The target was the phage gp6-like head-tail connector protein from Betaproteobacteria.

Target sequence: MPLISMDLALAHLRAESGDEDILIRLYADAAVQAVCDYTERQFYPDQAQLDAAMLAGTAGDAPKVATASVLAAALLMLGHLYANREDTVVGVSVAELPMGAKSLLSSYRVGMGA

Starting minibinder sequence: MSEEEEENRAERREILEEIKEWPSEEREPFLDAFEVLKENGYLDEWLDELYEEFEEEFEELLER

Here is the predicted structure of the unmutated complex.
């Protein structure tokens, strides 16, 4: 159901399942939220889930099935959060997407620039 | 082929052309994320076609 599965998150971070699972899940969900906020879109893992959300009336704004580029952007954000997990206590901003993630997502932004 | 599919192809090409212009320290994590997605079974038409069109370019970028 989540856009980034735990298996995918662990593979990207080169981490083992264990004591950090809850934190990694939280970062993966935060990464997906950051991607959705940046693009002003709600992403779904496949067409079936998008269709179900449309039928249920729970689809978000400008819904779209996530492509590999969207997933890569979310993974980059997840890696950013994970790498900075100790520094977030000192107030270093982690709200900003990495440069590469912003580039991947620029074509998915709703109506911006016109 | 639908208009949506043609737009998706154009978007993929633009992204890859842009990535080729980045410094390697920004590009390498990007390409690693794509490889992780492929290795973990996130197969979709977008990724497969991307790899077929730019296979040589990806391999050259990784060598740098």
């Amino acid at each position: 159901m989540p856009l980034i599965s735990m298996d995918l998150a662990l593979a990207h971070l080169r981490a083992e399942s264990g004591d950090e699972d809850i934190l990694i899940r939280l970062y993966a969900d935060a990464a997906v939220q950051a991607v959705c906020d940046y693009t002003e879109r709600q992403f779904y893992p496949d067409q079936a889930q998008l269709d179900a959300a449309m039928l249920a009336g729970t689809a978000g704004d400008a819904p779209k099935v996530a492509t590999a580029s969207v997933l890569a952007a979310a993974l980059l954000m997840l890696g950013h959060l994970y790498a900075n997990r100790e520094d977030t206590v000192v107030g270093v901003s982690v709200a900003e997407l990495p440069m590469g993630a912003k580039s991947l997502l620029s074509s998915y932004r709703v109506g911006m620039g016109a | 082929m639908s208009e949506e599919e043609e737009e998706n192809r154009a978007e993929r090409r633009e992204i890859l052309e842009e990535i080729k212009e980045w410094p390697s320290e920004e590009r390498e994590p990007f390409l690693d994320a794509f490889e992780v997605l492929k290795e973990n079974g996130y197969l979709d038409e977008w990724l497969d076609e991307l790899y077929e069109e730019f296979e040589e370019e990806f391999e050259e970028l990784l060598e740098r």

All structures and binding outcomes described here were computed, and none was tested by experiment.

In round 1, E18T+P29K+F34Y+Y42F was introduced into the starting binder and was a predicted setback for binding. Neither design could be placed reliably on the target, so contacts offered no explanation. The starting design remained the parent, the best design so far and the basis for the next substitutions.

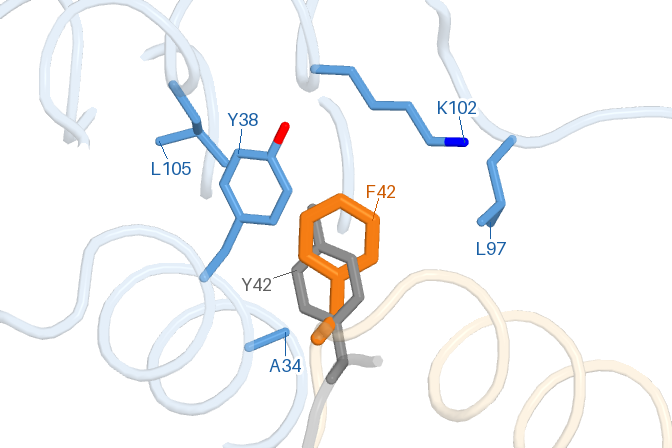
Binder Y42F near target Y38, L97, K102 and L105, with the old binder laid onto the new pose (old side chain gray, new one orange, target residues blue). Only one of the repeated predictions is pictured each time, with dashes for its possible hydrogen bonds; the text follows the consensus of the predictions, so the two can differ.

By the model's reckoning, the E26K+F34P variant of round 2 was a weaker binder than the parent. Its position on the target was again uncertain. Proline at 34 may have disrupted the binder's helix 2, but its effect could not be separated from the charge reversal at 26.

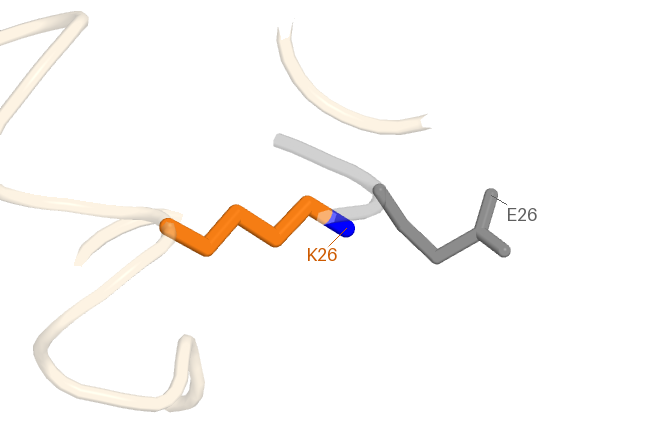
Binder E26K, with the old binder laid onto the new pose and no target residue close enough to be drawn.

Relative to the parent, N8D+Y42T in round 3 made the predicted interaction weaker. The pair added a negative charge to helix 1 and removed an aromatic ring from a loop. With no dependable binding geometry before or after, the cause was unclear, and both were discarded.

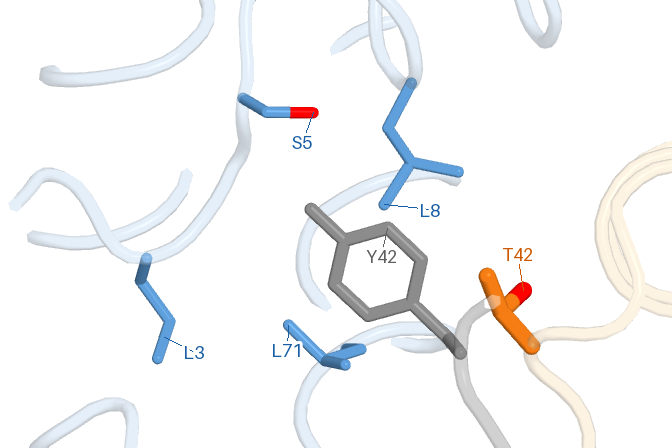
Binder Y42T near target L3, S5, L8 and L71.

In round 4, the predicted effect of A33V+Y42K on binding was strongly positive. A well-defined complex appeared, in which binder V33, on helix 2, rested against target H12, A72, L75 and L76, and loop residue K42 lay against target L71. Valine plausibly filled this largely nonpolar patch better than alanine, while lysine could offer the hydrocarbon part of its chain to leucine. Neither substitution was tested alone, and both were carried forward.

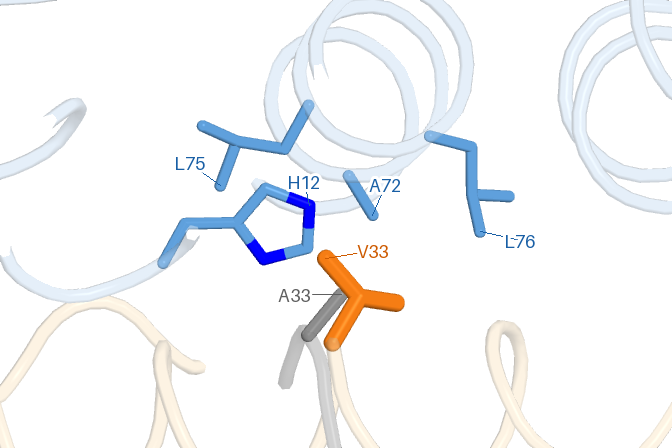
Binder A33V among target H12, A72, L75 and L76.

Introduced in round 5, E6R+E14R+I19F+V36L was a predicted improvement for binding. On helix 1, binder position 14 had made no consistent contact, but as arginine it hydrogen-bonded to the backbone of target S103. On helix 2, V36 had met target A11 and H12, and the longer leucine also reached target L8. Positions 6 and 19 stayed out of regular contact.

Elsewhere, binder P23 gained contact with target M99 and binder K42 with target L8, while binder E11 lost its hydrogen bond to target S107 and binder V33 left target H12. The new bond and wider nonpolar coverage may have outweighed these losses. This variant became the parent.

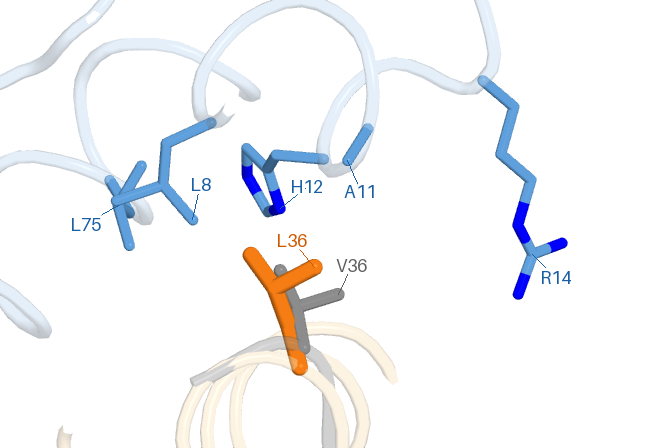
Binder V36L beside target L8, A11, H12, R14 and L75.

The model rated the L37W+N40L variant of round 6 a much weaker binder than the parent. Binder L37 had been seated against target L71, A72 and L75, whereas N40 had only grazed target L8. The variant could no longer be docked with confidence. Tryptophan may have been too bulky for the site that held leucine, although a contribution from N40L could not be excluded. The parent was kept.

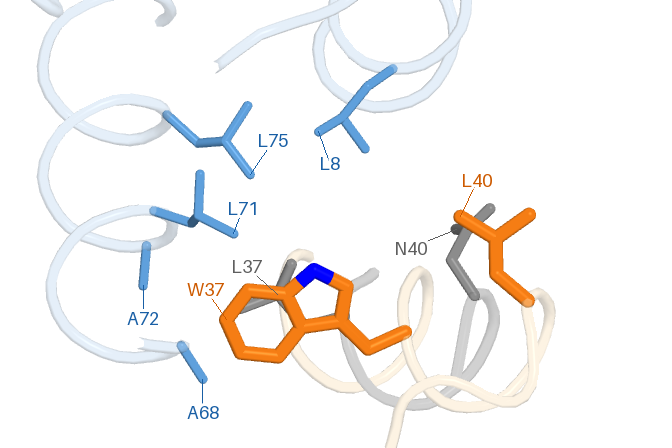
Binder L37W+N40L near target L8, A68, L71, A72 and L75.

Compared with the parent, E18L+E26D in round 7 made the modelled interaction far weaker. Binder E18 had hydrogen-bonded to target S103, and binder E26 had both lain against target M99 and bonded to its backbone. No reliable complex remained. Leucine has no side-chain group for hydrogen bonding, and aspartate keeps the charge of glutamate with less reach, so either substitution could have removed a polar anchor.

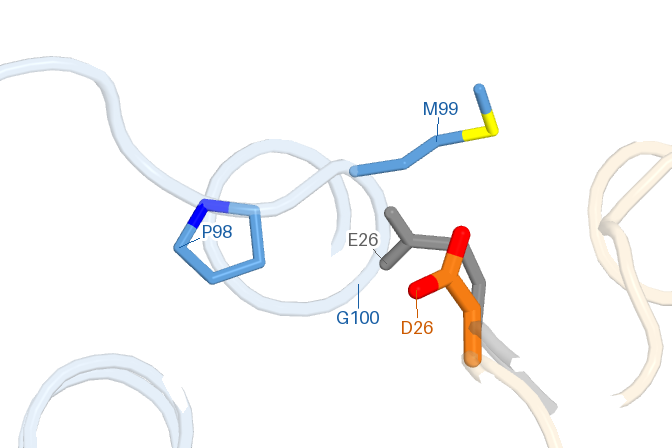
Binder E26D near target P98, M99 and G100.

The computed effect of P23V+E26K in round 8 was strongly negative. Both binder residues had engaged target M99, P23 from the loop and E26 from helix 2, and the variant lacked a well-defined placement. Valine may have loosened a loop that proline had held in shape, and lysine could not accept a hydrogen bond as glutamate could. The pair was discarded.

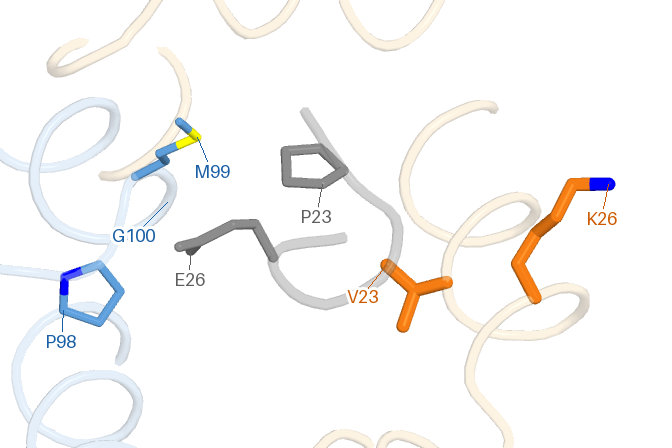
Binder P23V+E26K near target P98, M99 and G100, with the variant laid onto the parent's pose.

Introduced in round 9, V33F+L37Q was a large setback for predicted binding. In the parent, binder V33 covered target A72, L75 and L76, and binder L37, one helical turn away, covered target L71, A72 and L75. The variant's binding mode was unresolved. Phenylalanine may have crowded the patch, while glutamine would have brought a polar amide against a nonpolar surface. Neither was retained.

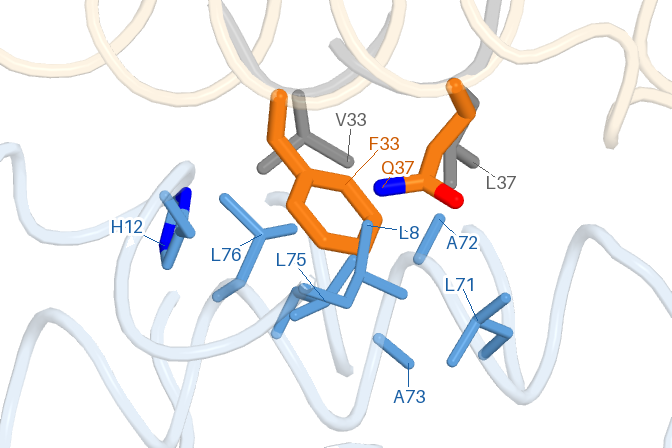
Binder V33F+L37Q near target L71, A72, L75 and L76, with the variant laid onto the parent's pose.

By the model's estimate, the E21Q+W46H variant of round 10 was a stronger binder than the parent. Binder position 21, on helix 1, had no persistent target contact in either form, and position 46, on helix 3, only brushed target S69 before and after. Binder E11 regained its hydrogen bond to target S107, while binder D44 lost one to the backbone of target A68. These contacts did not clearly explain the gain, which may have been indirect. Both substitutions entered the parent.

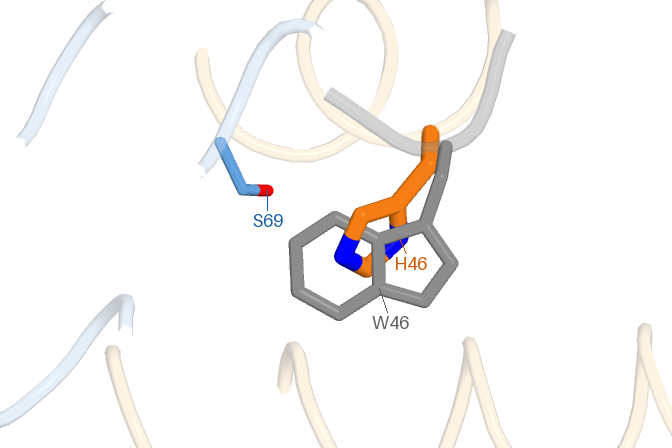
Binder W46H beside target S69.

Relative to the new parent, E11D+W22L+E26H+F30L in round 11 made the predicted interaction much weaker. Binder D11 merely skimmed target S107, to which E11 had hydrogen-bonded. Loop residue W22 had spanned target M99, G100 and S103, but leucine kept only M99. Binder H26 lost both the bond and the packing against target M99. On helix 2, binder L30 retained target L76 and G100 but not L104, which F30 had reached.

Binder R14 gained a hydrogen bond to target S106, and binder I15 and E18 settled against target S103, but this evidently did not compensate. The smaller side chains at 22 and 30 probably covered the surface less well than the aromatic rings had. The variant was dropped.

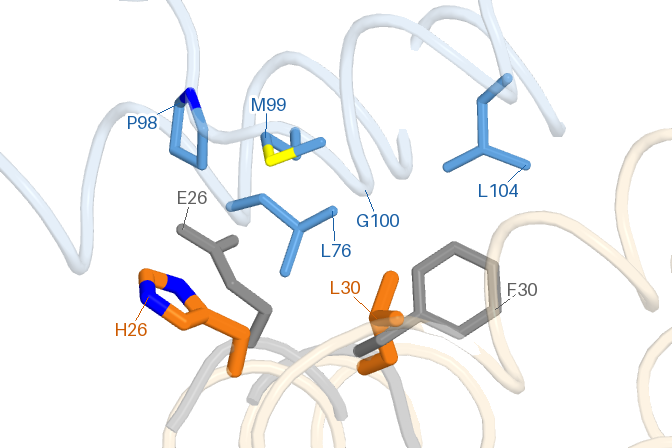
Binder E26H+F30L near target L76, P98, M99, G100 and L104.

In round 12, the modelled effect of E11W+E18I on binding was sharply negative. These binder glutamates on helix 1 had hydrogen-bonded to target S107 and S103, respectively, and without them the model could not settle on a complex. Large nonpolar side chains were presumably poor partners for the serine hydroxyls, and the parent was kept.

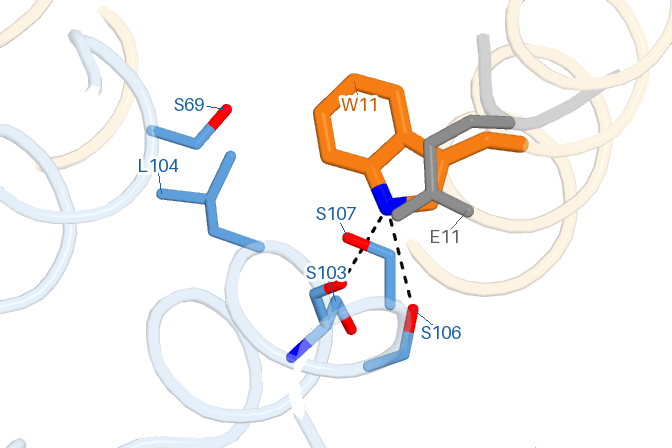
Binder E11W near target S69, S103, L104, S106 and S107.

Introduced in round 13, E11N+L36V+L43M+D44S was a major predicted setback for binding. Binder N11 only grazed target S107 in place of the hydrogen bond, suggesting, as with aspartate, insufficient reach. Returning binder position 36 to valine gave up target L8 and A11, leaving H12. In the loop, position 43 remained marginal to target A68, and S44 made only slight contact with that alanine, against which D44 had rested.

Binder V33 picked up target H12, and binder N40 gained target L8 as K42 lost it. Shorter side chains probably loosened the interface in several places, and none of the substitutions was kept.

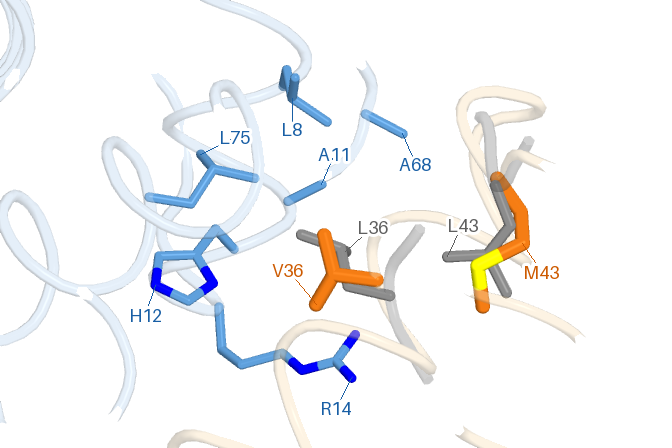
Binder L36V+L43M near target L8, A11, H12, A68 and L75.

The I15L+E26L+F30S+F34L variant of round 14 was computed to be a far weaker binder than the parent, and it had no trustworthy placement. Binder I15 had lightly touched target S103 and L104, and binder F34 had just reached target L104. The likelier causes were therefore the loss of binder E26's bond to target M99 and the removal of binder F30's ring from target L76, G100 and L104, although neither was isolated.

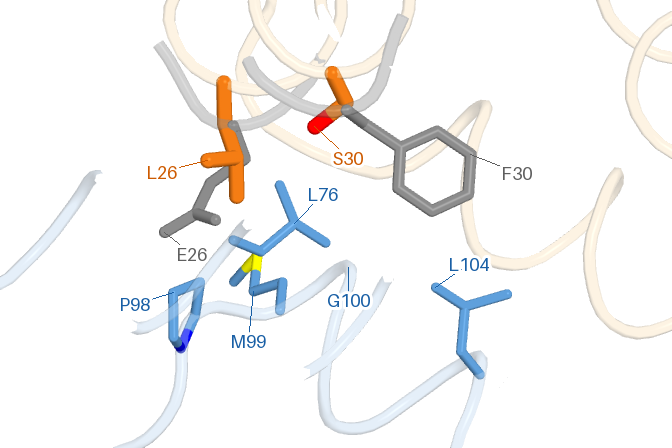
Binder E26L+F30S near target L76, M99, G100 and L104, with the variant laid onto the parent's pose.

Against the parent, E26Y+D44M in round 15 made the expected interaction much weaker. Binder E26 had engaged target M99 and binder D44 had rested on target A68, but the variant's orientation was uncertain. Tyrosine may have been too large and rigid to reproduce the backbone hydrogen bond of glutamate, and the role of methionine was unknown. Both were discarded.

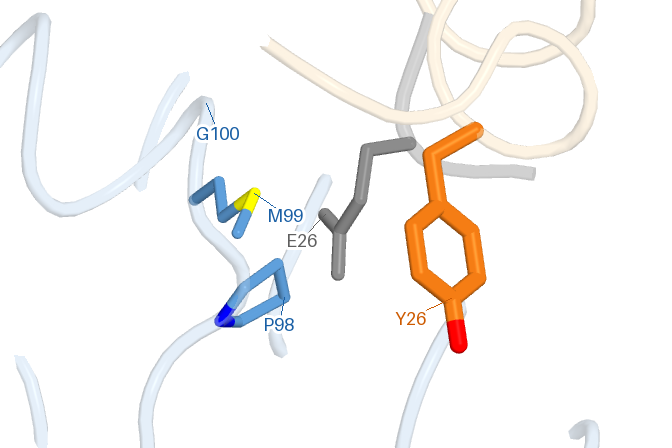
Binder E26Y near target P98, M99 and G100, with the variant laid onto the parent's pose.

The predicted effect of L37Y+N40G in round 16 was strongly negative. Binder L37's fit against target L71, A72 and L75 and binder N40's glancing contact with target L8 gave way to an unresolved complex. Together with the tryptophan and glutamine variants, this suggested that position 37 suited a medium-sized aliphatic side chain, though glycine at 40 may also have destabilized helix 2. The parent was retained.

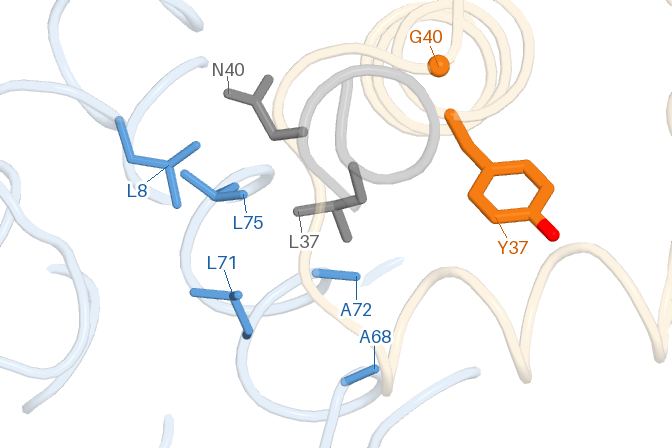
Binder L37Y+N40G near target L8, A68, L71, A72 and L75, with the variant laid onto the parent's pose.

The best design overall came from round 10 and carried E6R+E14R+I19F+E21Q+A33V+V36L+Y42K+W46H. It had a confidently modelled interface and was predicted to bind far better than the starting design.

Final minibinder sequence: MSEEERENRAERRRILEEFKQWPSEEREPFLDVFELLKENGKLDEHLDELYEEFEEEFEELLER

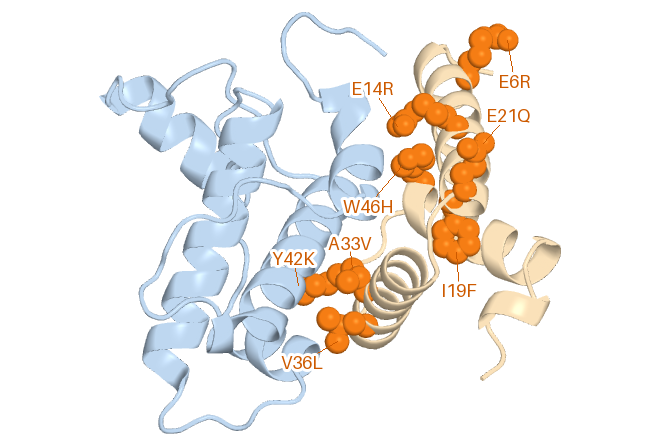
The final complex, with the target pale blue, the binder pale orange and side chains that differ from the start as orange spheres.

For this target, the predictions favored a nonpolar face on the binder's helix 2: an aromatic F30 over target L76, G100 and L104, a compact V33 over target A72, L75 and L76, and leucines at 36 and 37 against target L8, A11 and H12 and target L71, A72 and L75, respectively. Binder K42 extended this face onto target L8 and L71, and binder D44 and L47 met the region around target A68. On the other side, binder W22 and P23 covered target M99, with the broad tryptophan ring also reaching target G100 and S103.

The favored polar contacts came from long side chains: binder E11 to target S107, binder E18 to target S103, binder R14 to the backbone of that serine, and binder E26 to the backbone of target M99. The predictions argued against shortening or replacing these glutamates, shrinking positions 22, 30 or 36, placing an aromatic ring at 33 or 37, or making 37 polar. Because every round combined substitutions, these preferences remained inferences from groups of changes.